# Mutating a minibinder against a PLD phosphodiesterase domain-containing protein

Target sequence, possibly one domain of the protein: MKRIVLFLFMACPFSLFAQEKRDAPFKGAKRIIVNYNISGDSLYTFLAKSLLNEGYVIKAKDRELGTVTTEPKHIKFIDYRINVRVDGSEVVFTGSANSGMGLNMGGFTHDSQWMDVEYRSKADLRRNAFDDIVRFVESTQPVKIEYSK

Starting binder, 69 residues: SSKNYSVEVHEDKNGTLVVKLKAPFLGENDPNFKFLVSMVQKAHAQGKSPEEIKRMIEKMLDYIESALN

Structure prediction before any mutation:
Amino acid sequence: MKRIVLFLFMACPFSLFAQEKRDAPFKGAKRIIVNYNISGDSLYTFLAKSLLNEGYVIKAKDRELGTVTTEPKHIKFIDYRINVRVDGSEVVFTGSANSGMGLNMGGFTHDSQWMDVEYRSKADLRRNAFDDIVRFVESTQPVKIEYSK
Amino acid sequence: SSKNYSVEVHEDKNGTLVVKLKAPFLGENDPNFKFLVSMVQKAHAQGKSPEEIKRMIEKMLDYIESALN
Repeated sequence: MKRIVLFLFMACPFSLFAQEKRDAPFKGAKRIIVNYNISGDSLYTFLAKSLLNEGYVIKAKDRELGTVTTEPKHIKFIDYRINVRVDGSEVVFTGSANSGMGLNMGGFTHDSQWMDVEYRSKADLRRNAFDDIVRFVESTQPVKIEYSK
Repeated sequence: SSKNYSVEVHEDKNGTLVVKLKAPFLGENDPNFKFLVSMVQKAHAQGKSPEEIKRMIEKMLDYIESALN
């Protein structure tokens, strides 16, 4: 007897995973979506050079995928890396912050875990990294900056 | 005088770093606690002394506490 099956698909509203874009940072935003006047290889090369000029060290890059990842940078008690993805004239910047496991380090080796950098209150150390990435982006003369989760 | 935390750091006989932390504004699920752990693990791996690690923790907690006000 299957009396409740119809109820489930009738309430199909919305997995609701549309990425909401805003012109200003908001709580929980982690994607910085940027449009430029240049595109393709020129944009990719420009951003890689801009990262180097700002003191970032490149960890990995893949021109065919349009990706760049930096080595960690330390700012105000947190280490973070920038992840860059170039697609035409659009670039998505995200960050990853180094986090740890428990305080008992007896039998443990040091393991790095990574947490998404997010726009949060100033008391959340992730905010320092988020603001630092935005500062970098603003230095690259973007046409438009938008934010999403 | 207005610090709402206490920190003790020492190394036991086996070389294990022992950190005792009382910080009511910093719960176990707080992302800042995980960043504190990462900082301590890195500092210990770099050979920093318990005294220096204690100072590093205190600076981070002072910053966080100040930002909460």

The site combines exposed hydrophobic side chains, including target F77, I78, M115 and L125, with polar groups around S99 and A123 to N128. The binder meets it mainly with two helices, placing F35 from the first and Y63 from the second against target L125 and its neighbors.

All structures and binding effects here are computed, with nothing measured. Each variant is compared with its parent, the best design up to that point.

## T to F at position 16, N to Q at 32, F to Y at 33

With the starting design as the baseline, these mutations sharply lower predicted affinity, and no reliable pose emerges. In the parent, binder T16, on a strand, touches target G106, while F33 rests on L103. Binder N32 hydrogen-bonds to the backbone of target A123 and L125. The longer glutamine may misplace that amide, though the other mutations could also be responsible.

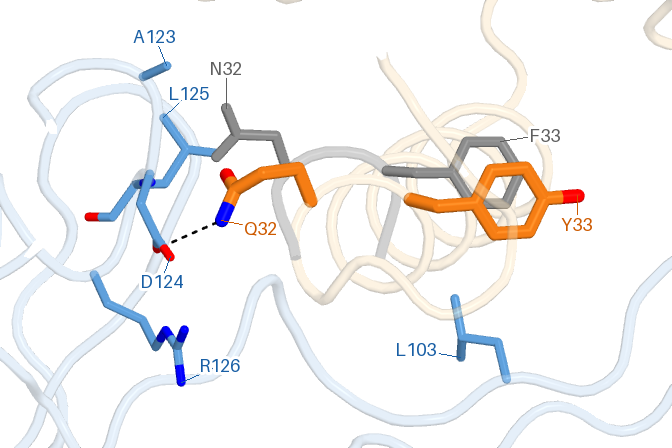
N to Q at 32 and F to Y at 33, with old side chains gray, new ones orange, and target L103 and A123 to R126 blue. In every panel, a dashed line is a polar contact in that particular model; the description keeps to bonds found in a majority of the models.

## E to S at position 8, S to G at 38

For this variant, predicted affinity rises, making it the new parent. Position 8, on a strand, has no steady target contact either way. Binder S38 lies against target S99, which G38 only grazes.

The pose shifts: the F35 backbone and K42 gain hydrogen bonds to target S99, while F33 leaves target L103 and K34 loses its backbone bond to G100. Removing a side chain plausibly lets the first helix settle differently, although neither mutation is tested alone.

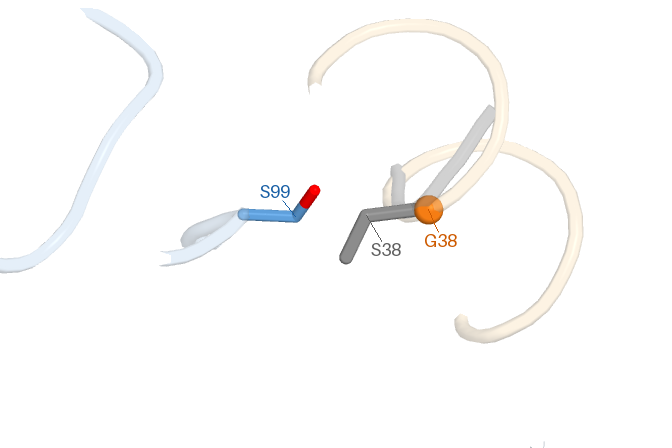
S to G at 38 beside target S99, with the old binder superimposed on the new pose.

## S to E at position 6, N to D at 29, K to F at 48

The predicted effect is favorable, and all three carry forward. Positions 6 and 29 make no steady contact before or after. In a binder loop, F48 brushes target M101, a suitably nonpolar partner that K48 does not engage. Binder K42 gains another hydrogen bond to target S99 as F35 loses its own. These small changes don't single out a cause.

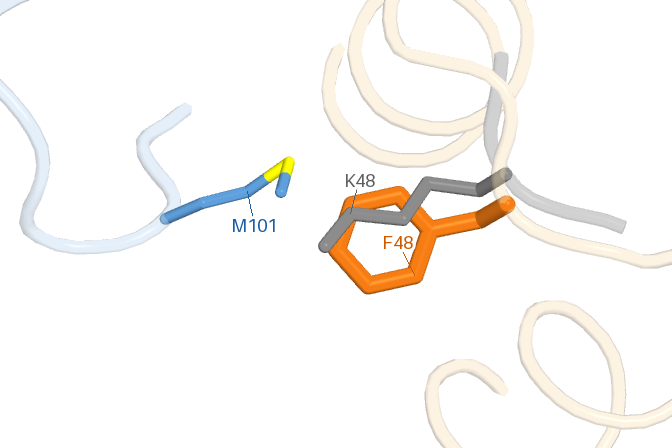
K to F at 48 near target M101.

## M to I at position 56, Y to M at 63, A to M at 67

This variant loses much of its predicted affinity and has no dependable pose. In the parent's second helix, M56 meets target M101 and A67 meets A123. Binder Y63 lies against target K76, F77 and L125 and hydrogen-bonds to N128. Methionine offers neither its ring nor its hydroxyl, making that mutation a reasonable suspect.

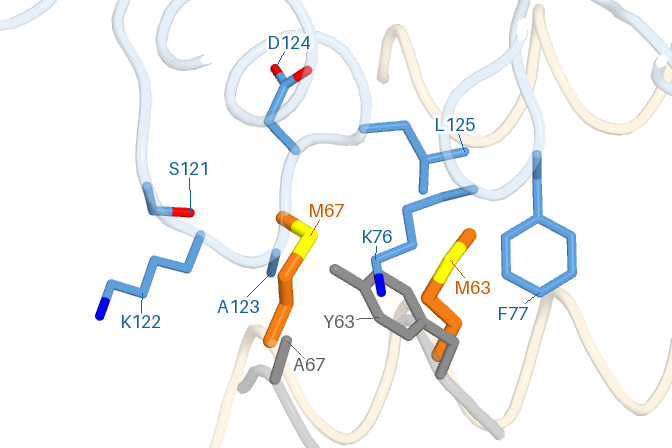
Y to M at 63 and A to M at 67, overlaid on the parent's pose near target K76, F77 and S121 to L125.

## I to L at position 64, A to M at 67

Against the parent, this pair lowers predicted affinity. Binder I64 only skims target A123, whereas L64 packs against L125, and M67 reaches K122 as well as A123. However, binder A45 loses target F108. Added bulk on the second helix may disturb the seating of the first.

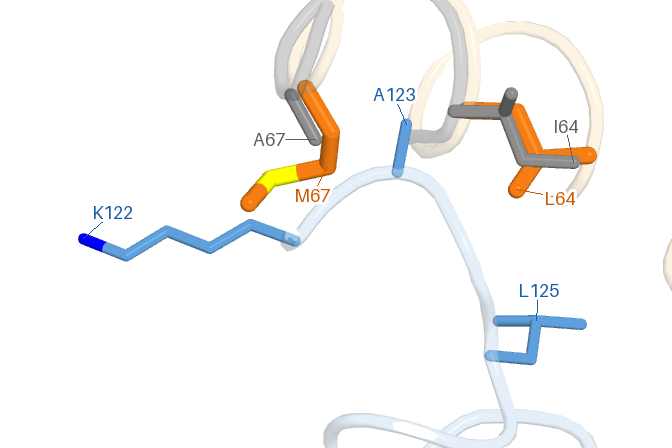
I to L at 64 and A to M at 67 beside target K122, A123 and L125.

## M to R at position 39, A to L at 43, K to L at 59

Predicted affinity falls steeply, with no trustworthy pose. In the parent, M39 grazes target S99 and M101, A43 sits against M101, and K59 lies on F77. A partly buried arginine or an oversized leucine could disrupt the fit around target M101.

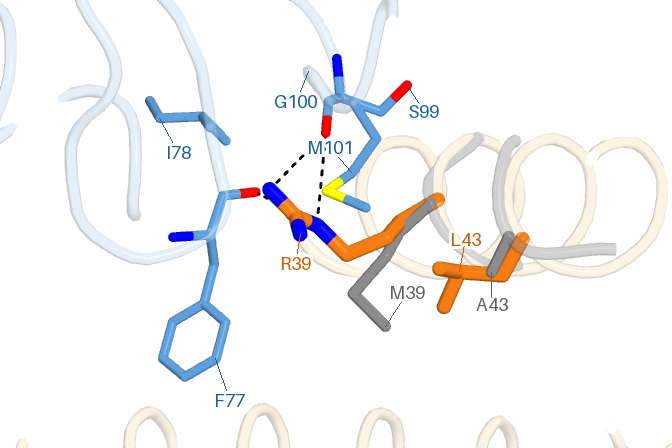
M to R at 39 and A to L at 43 near target F77, I78 and S99 to M101.

## K to E at position 42, M to Q at 60, Y to F at 63

The prediction is strongly unfavorable, and the pose is uncertain. Each mutation removes something the parent uses. Glutamate cannot donate hydrogen bonds to target S99 as K42 does, glutamine puts an amide where M60 covers target F77 and L125, and phenylalanine lacks the hydroxyl to bond with target N128.

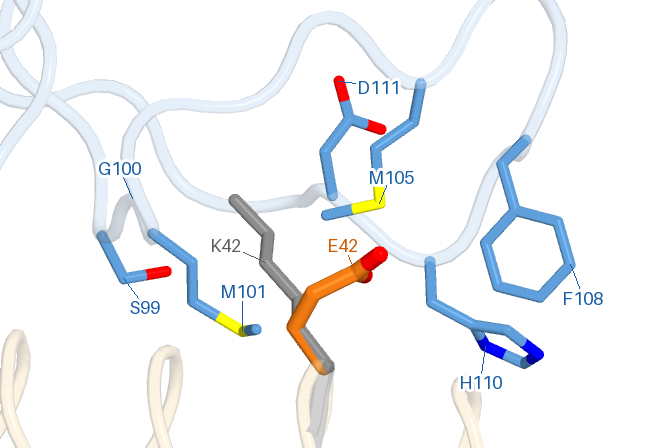
K to E at 42, overlaid on the parent's pose near target S99, M101, M105 and F108.

## Q to K at position 41, Q to V at 46, N to Q at 69

This variant gains predicted affinity and becomes the parent. Binder Q41 has no steady contact by now, while K41 just reaches target D111, an opposite charge. V46 keeps the contact Q46 makes with target M105, but with a nonpolar side chain. Terminal position 69 stays out of contact. Better matching of charge and hydrophobicity may explain the gain.

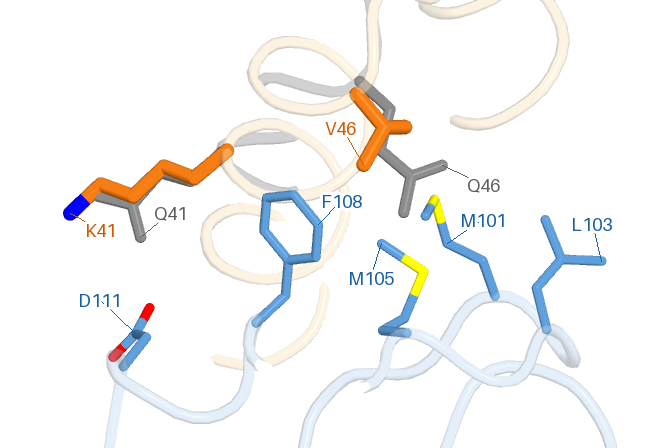
Q to K at 41 and Q to V at 46 near target M105, F108 and D111.

## K to N at position 34, K to R at 42, F to M at 48

Relative to the parent, these mutations lower predicted affinity. N34 keeps the contact with target M115 and adds a hydrogen bond to the Q113 backbone. R42 keeps the bond to the target S99 backbone and trades the other for a D79 salt bridge and contact with F108. M48 only grazes target M101, which F48 now packs against. The new polar contacts apparently don't repay what is lost.

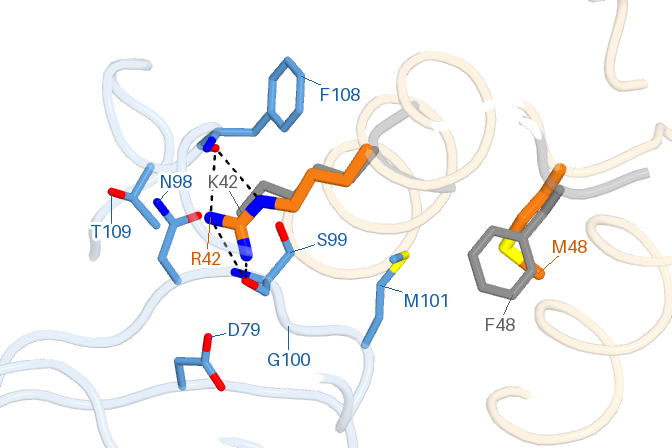
K to R at 42 and F to M at 48 near target D79, S99, M101 and F108.

## M to L at position 39, F to V at 48, Y to F at 63

Here predicted affinity drops sharply, leaving no reliable pose. Binder M39 only lightly touches target S99 and M101 in the parent. Valine may be too short to reach M101 as F48 does, and F63 again gives up the hydrogen bond to target N128. Even this conservative set is not tolerated in the model.

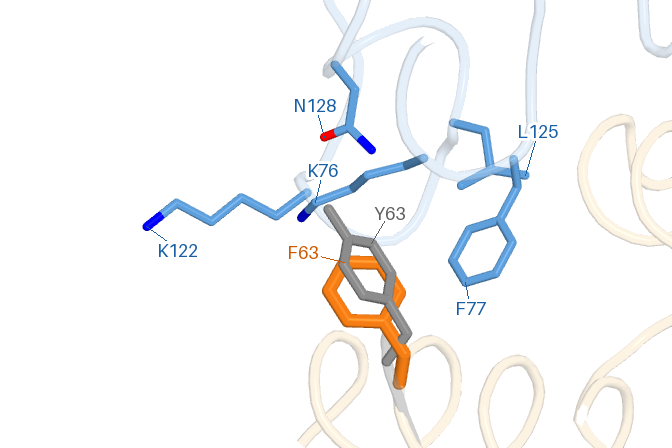
Y to F at 63 among target K76, F77, L125 and N128.

## K to E at position 59, L to A at 68

This pair has essentially no predicted effect, so the parent stays. E59 lies on target F77 just as K59 does, suggesting that the contact uses the side chain's carbon stretch more than its charge. A68 retains little of the L68 contact with target A123, while binder F48 picks up L103.

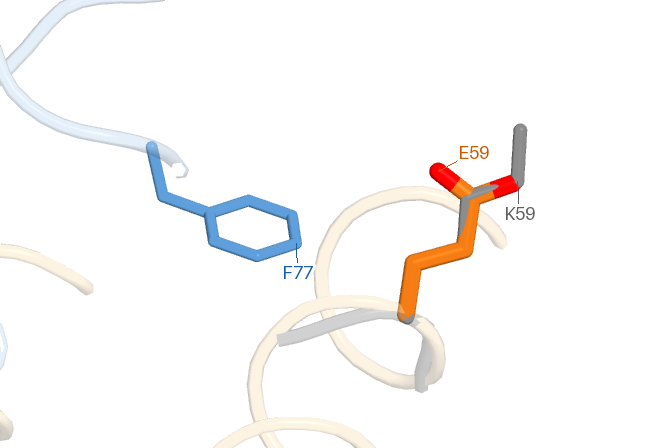
K to E at 59 against target F77.

## F to Y at position 35, A to S at 45, Y to Q at 63

The variant suffers a large loss of predicted affinity and cannot be placed confidently. The parent's F35 nestles among target I78, A97 to S99, M115, L125 and R126, where an added hydroxyl may not fit. S45 adds polarity where A45 meets target F108, and Q63 removes the ring lying on target F77 and L125.

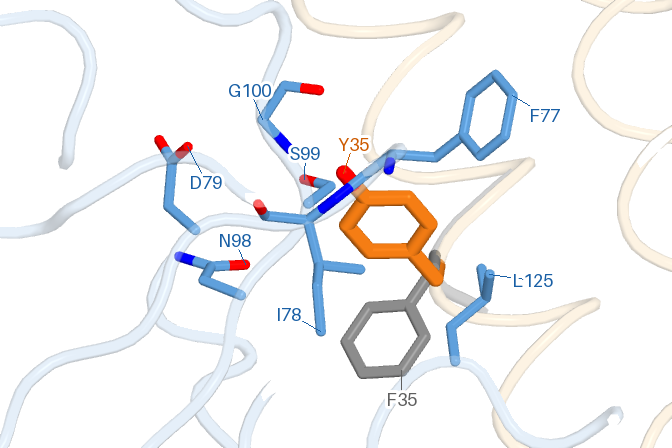
F to Y at 35, overlaid on the parent's pose near target I78, N98, S99 and L125.

## P to V at position 31, K to H at 41, L to W at 68

Compared with the parent, these mutations greatly lower predicted affinity. Yet V31 still meets target M115 and R126, and W68 still meets A123. H41 swaps a faint contact with target D111 for one with F108. The contacts don't explain so large a drop, though proline's rigidity near the start of the first helix may matter.

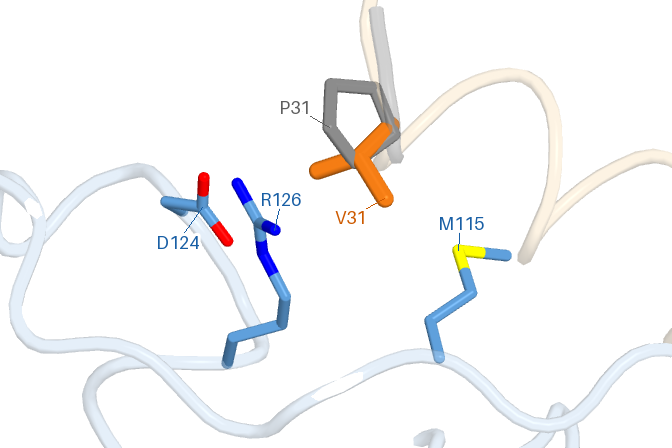
P to V at 31 near target M115, D124 and R126.

## K to Y at position 42, A to P at 45, M to Q at 60

Predicted affinity falls far below the parent's, with no convincing pose. Tyrosine replaces the K42 amine that bonds to target S99, proline probably distorts the helix where A45 meets target F108, and Q60 again puts polarity against target F77 and L125.

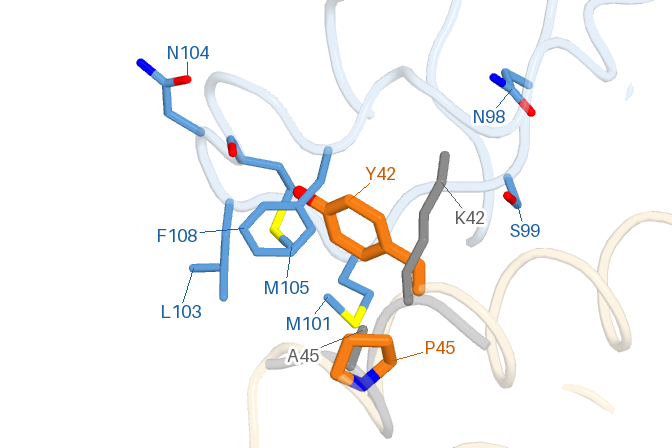
K to Y at 42 and A to P at 45, overlaid on the parent's pose near target S99, M105 and F108.

## P to M at position 31, M to L at 60

The computed effect is strongly unfavorable, and no dependable pose is found. M31 gives up the proline ring against target M115 and R126. L60 stays hydrophobic, but its branched shape may fit target F77 and L125 less well than methionine. Either could be the cause.

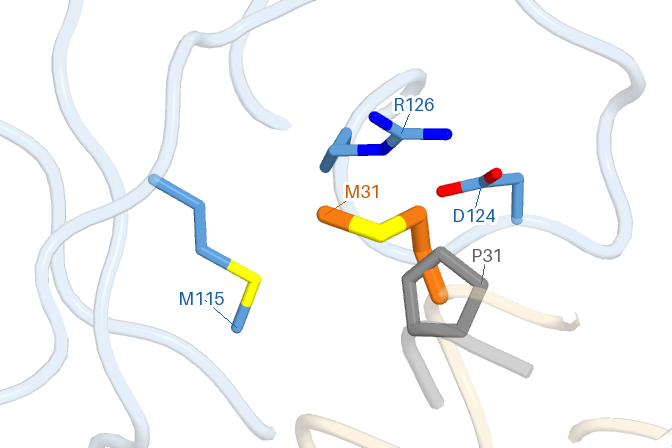
P to M at 31 near target M115, D124 and R126.

## N to H at position 32, F to L at 35, K to Y at 59

This variant loses heavily in predicted affinity and lacks a reliable pose. Histidine may not reproduce the N32 bonds to the backbone of target A123 and L125, leucine likely underfills the space F35 occupies, and Y59 adds bulk against target F77.

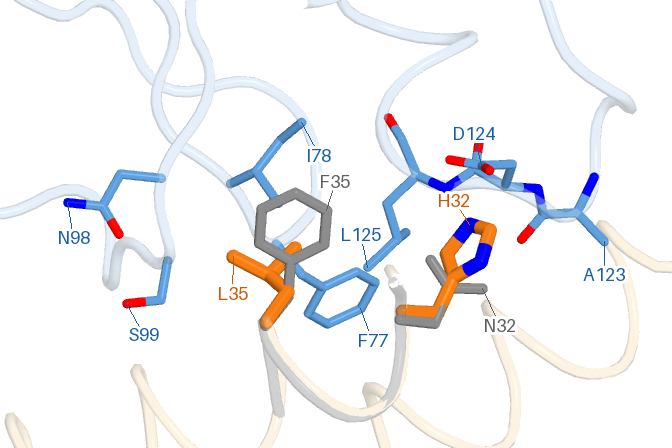
N to H at 32 and F to L at 35, overlaid on the parent's pose near target I78, S99, A123 and L125.

## The best design and what the target wants

The best design is the variant that introduces K41, V46 and Q69, and it also inherits E6, S8, D29, G38 and F48. Its predicted binding is far better than the starting design's, with a confidently modelled interface.

Final sequence: SSKNYEVSVHEDKNGTLVVKLKAPFLGEDDPNFKFLVGMVKKAHAVGFSPEEIKRMIEKMLDYIESALQ

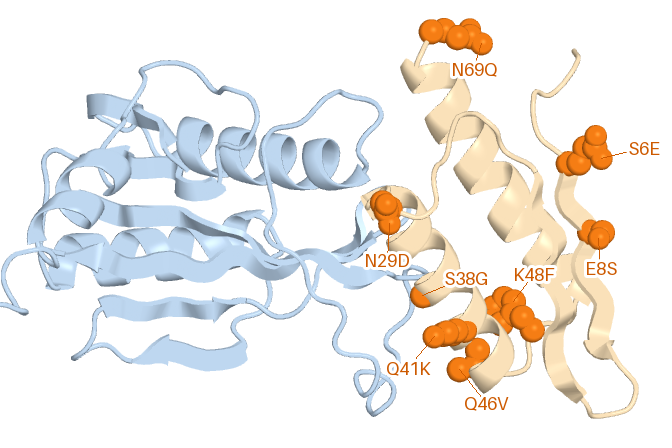
The final complex, with the target pale blue, the binder pale orange and side chains that differ from the start as orange spheres.

The predictions favor a hydrophobic core around target F77, I78 and L125, supplied by binder F35, M60 and Y63. Precise hydrogen bonds flank it: binder N32 to the backbone of target A123 and L125, K42 to S99, and Y63 to N128. Binder P31 rests against target M115 and R126. Every variant altering one of these binder residues scores worse, although always alongside other mutations.

At the edge, the predictions favor glycine at binder position 38, lysine at 41 near target D111, and nonpolar A45, V46, F48 and M56 against target F108, M105 and M101. Positions 59 and 68 appear more forgiving, accepting glutamate and alanine together. The changes to avoid are added polarity in the core, loss of the Y63 hydroxyl, extra bulk at 43 or 67, and proline within the first helix at 45.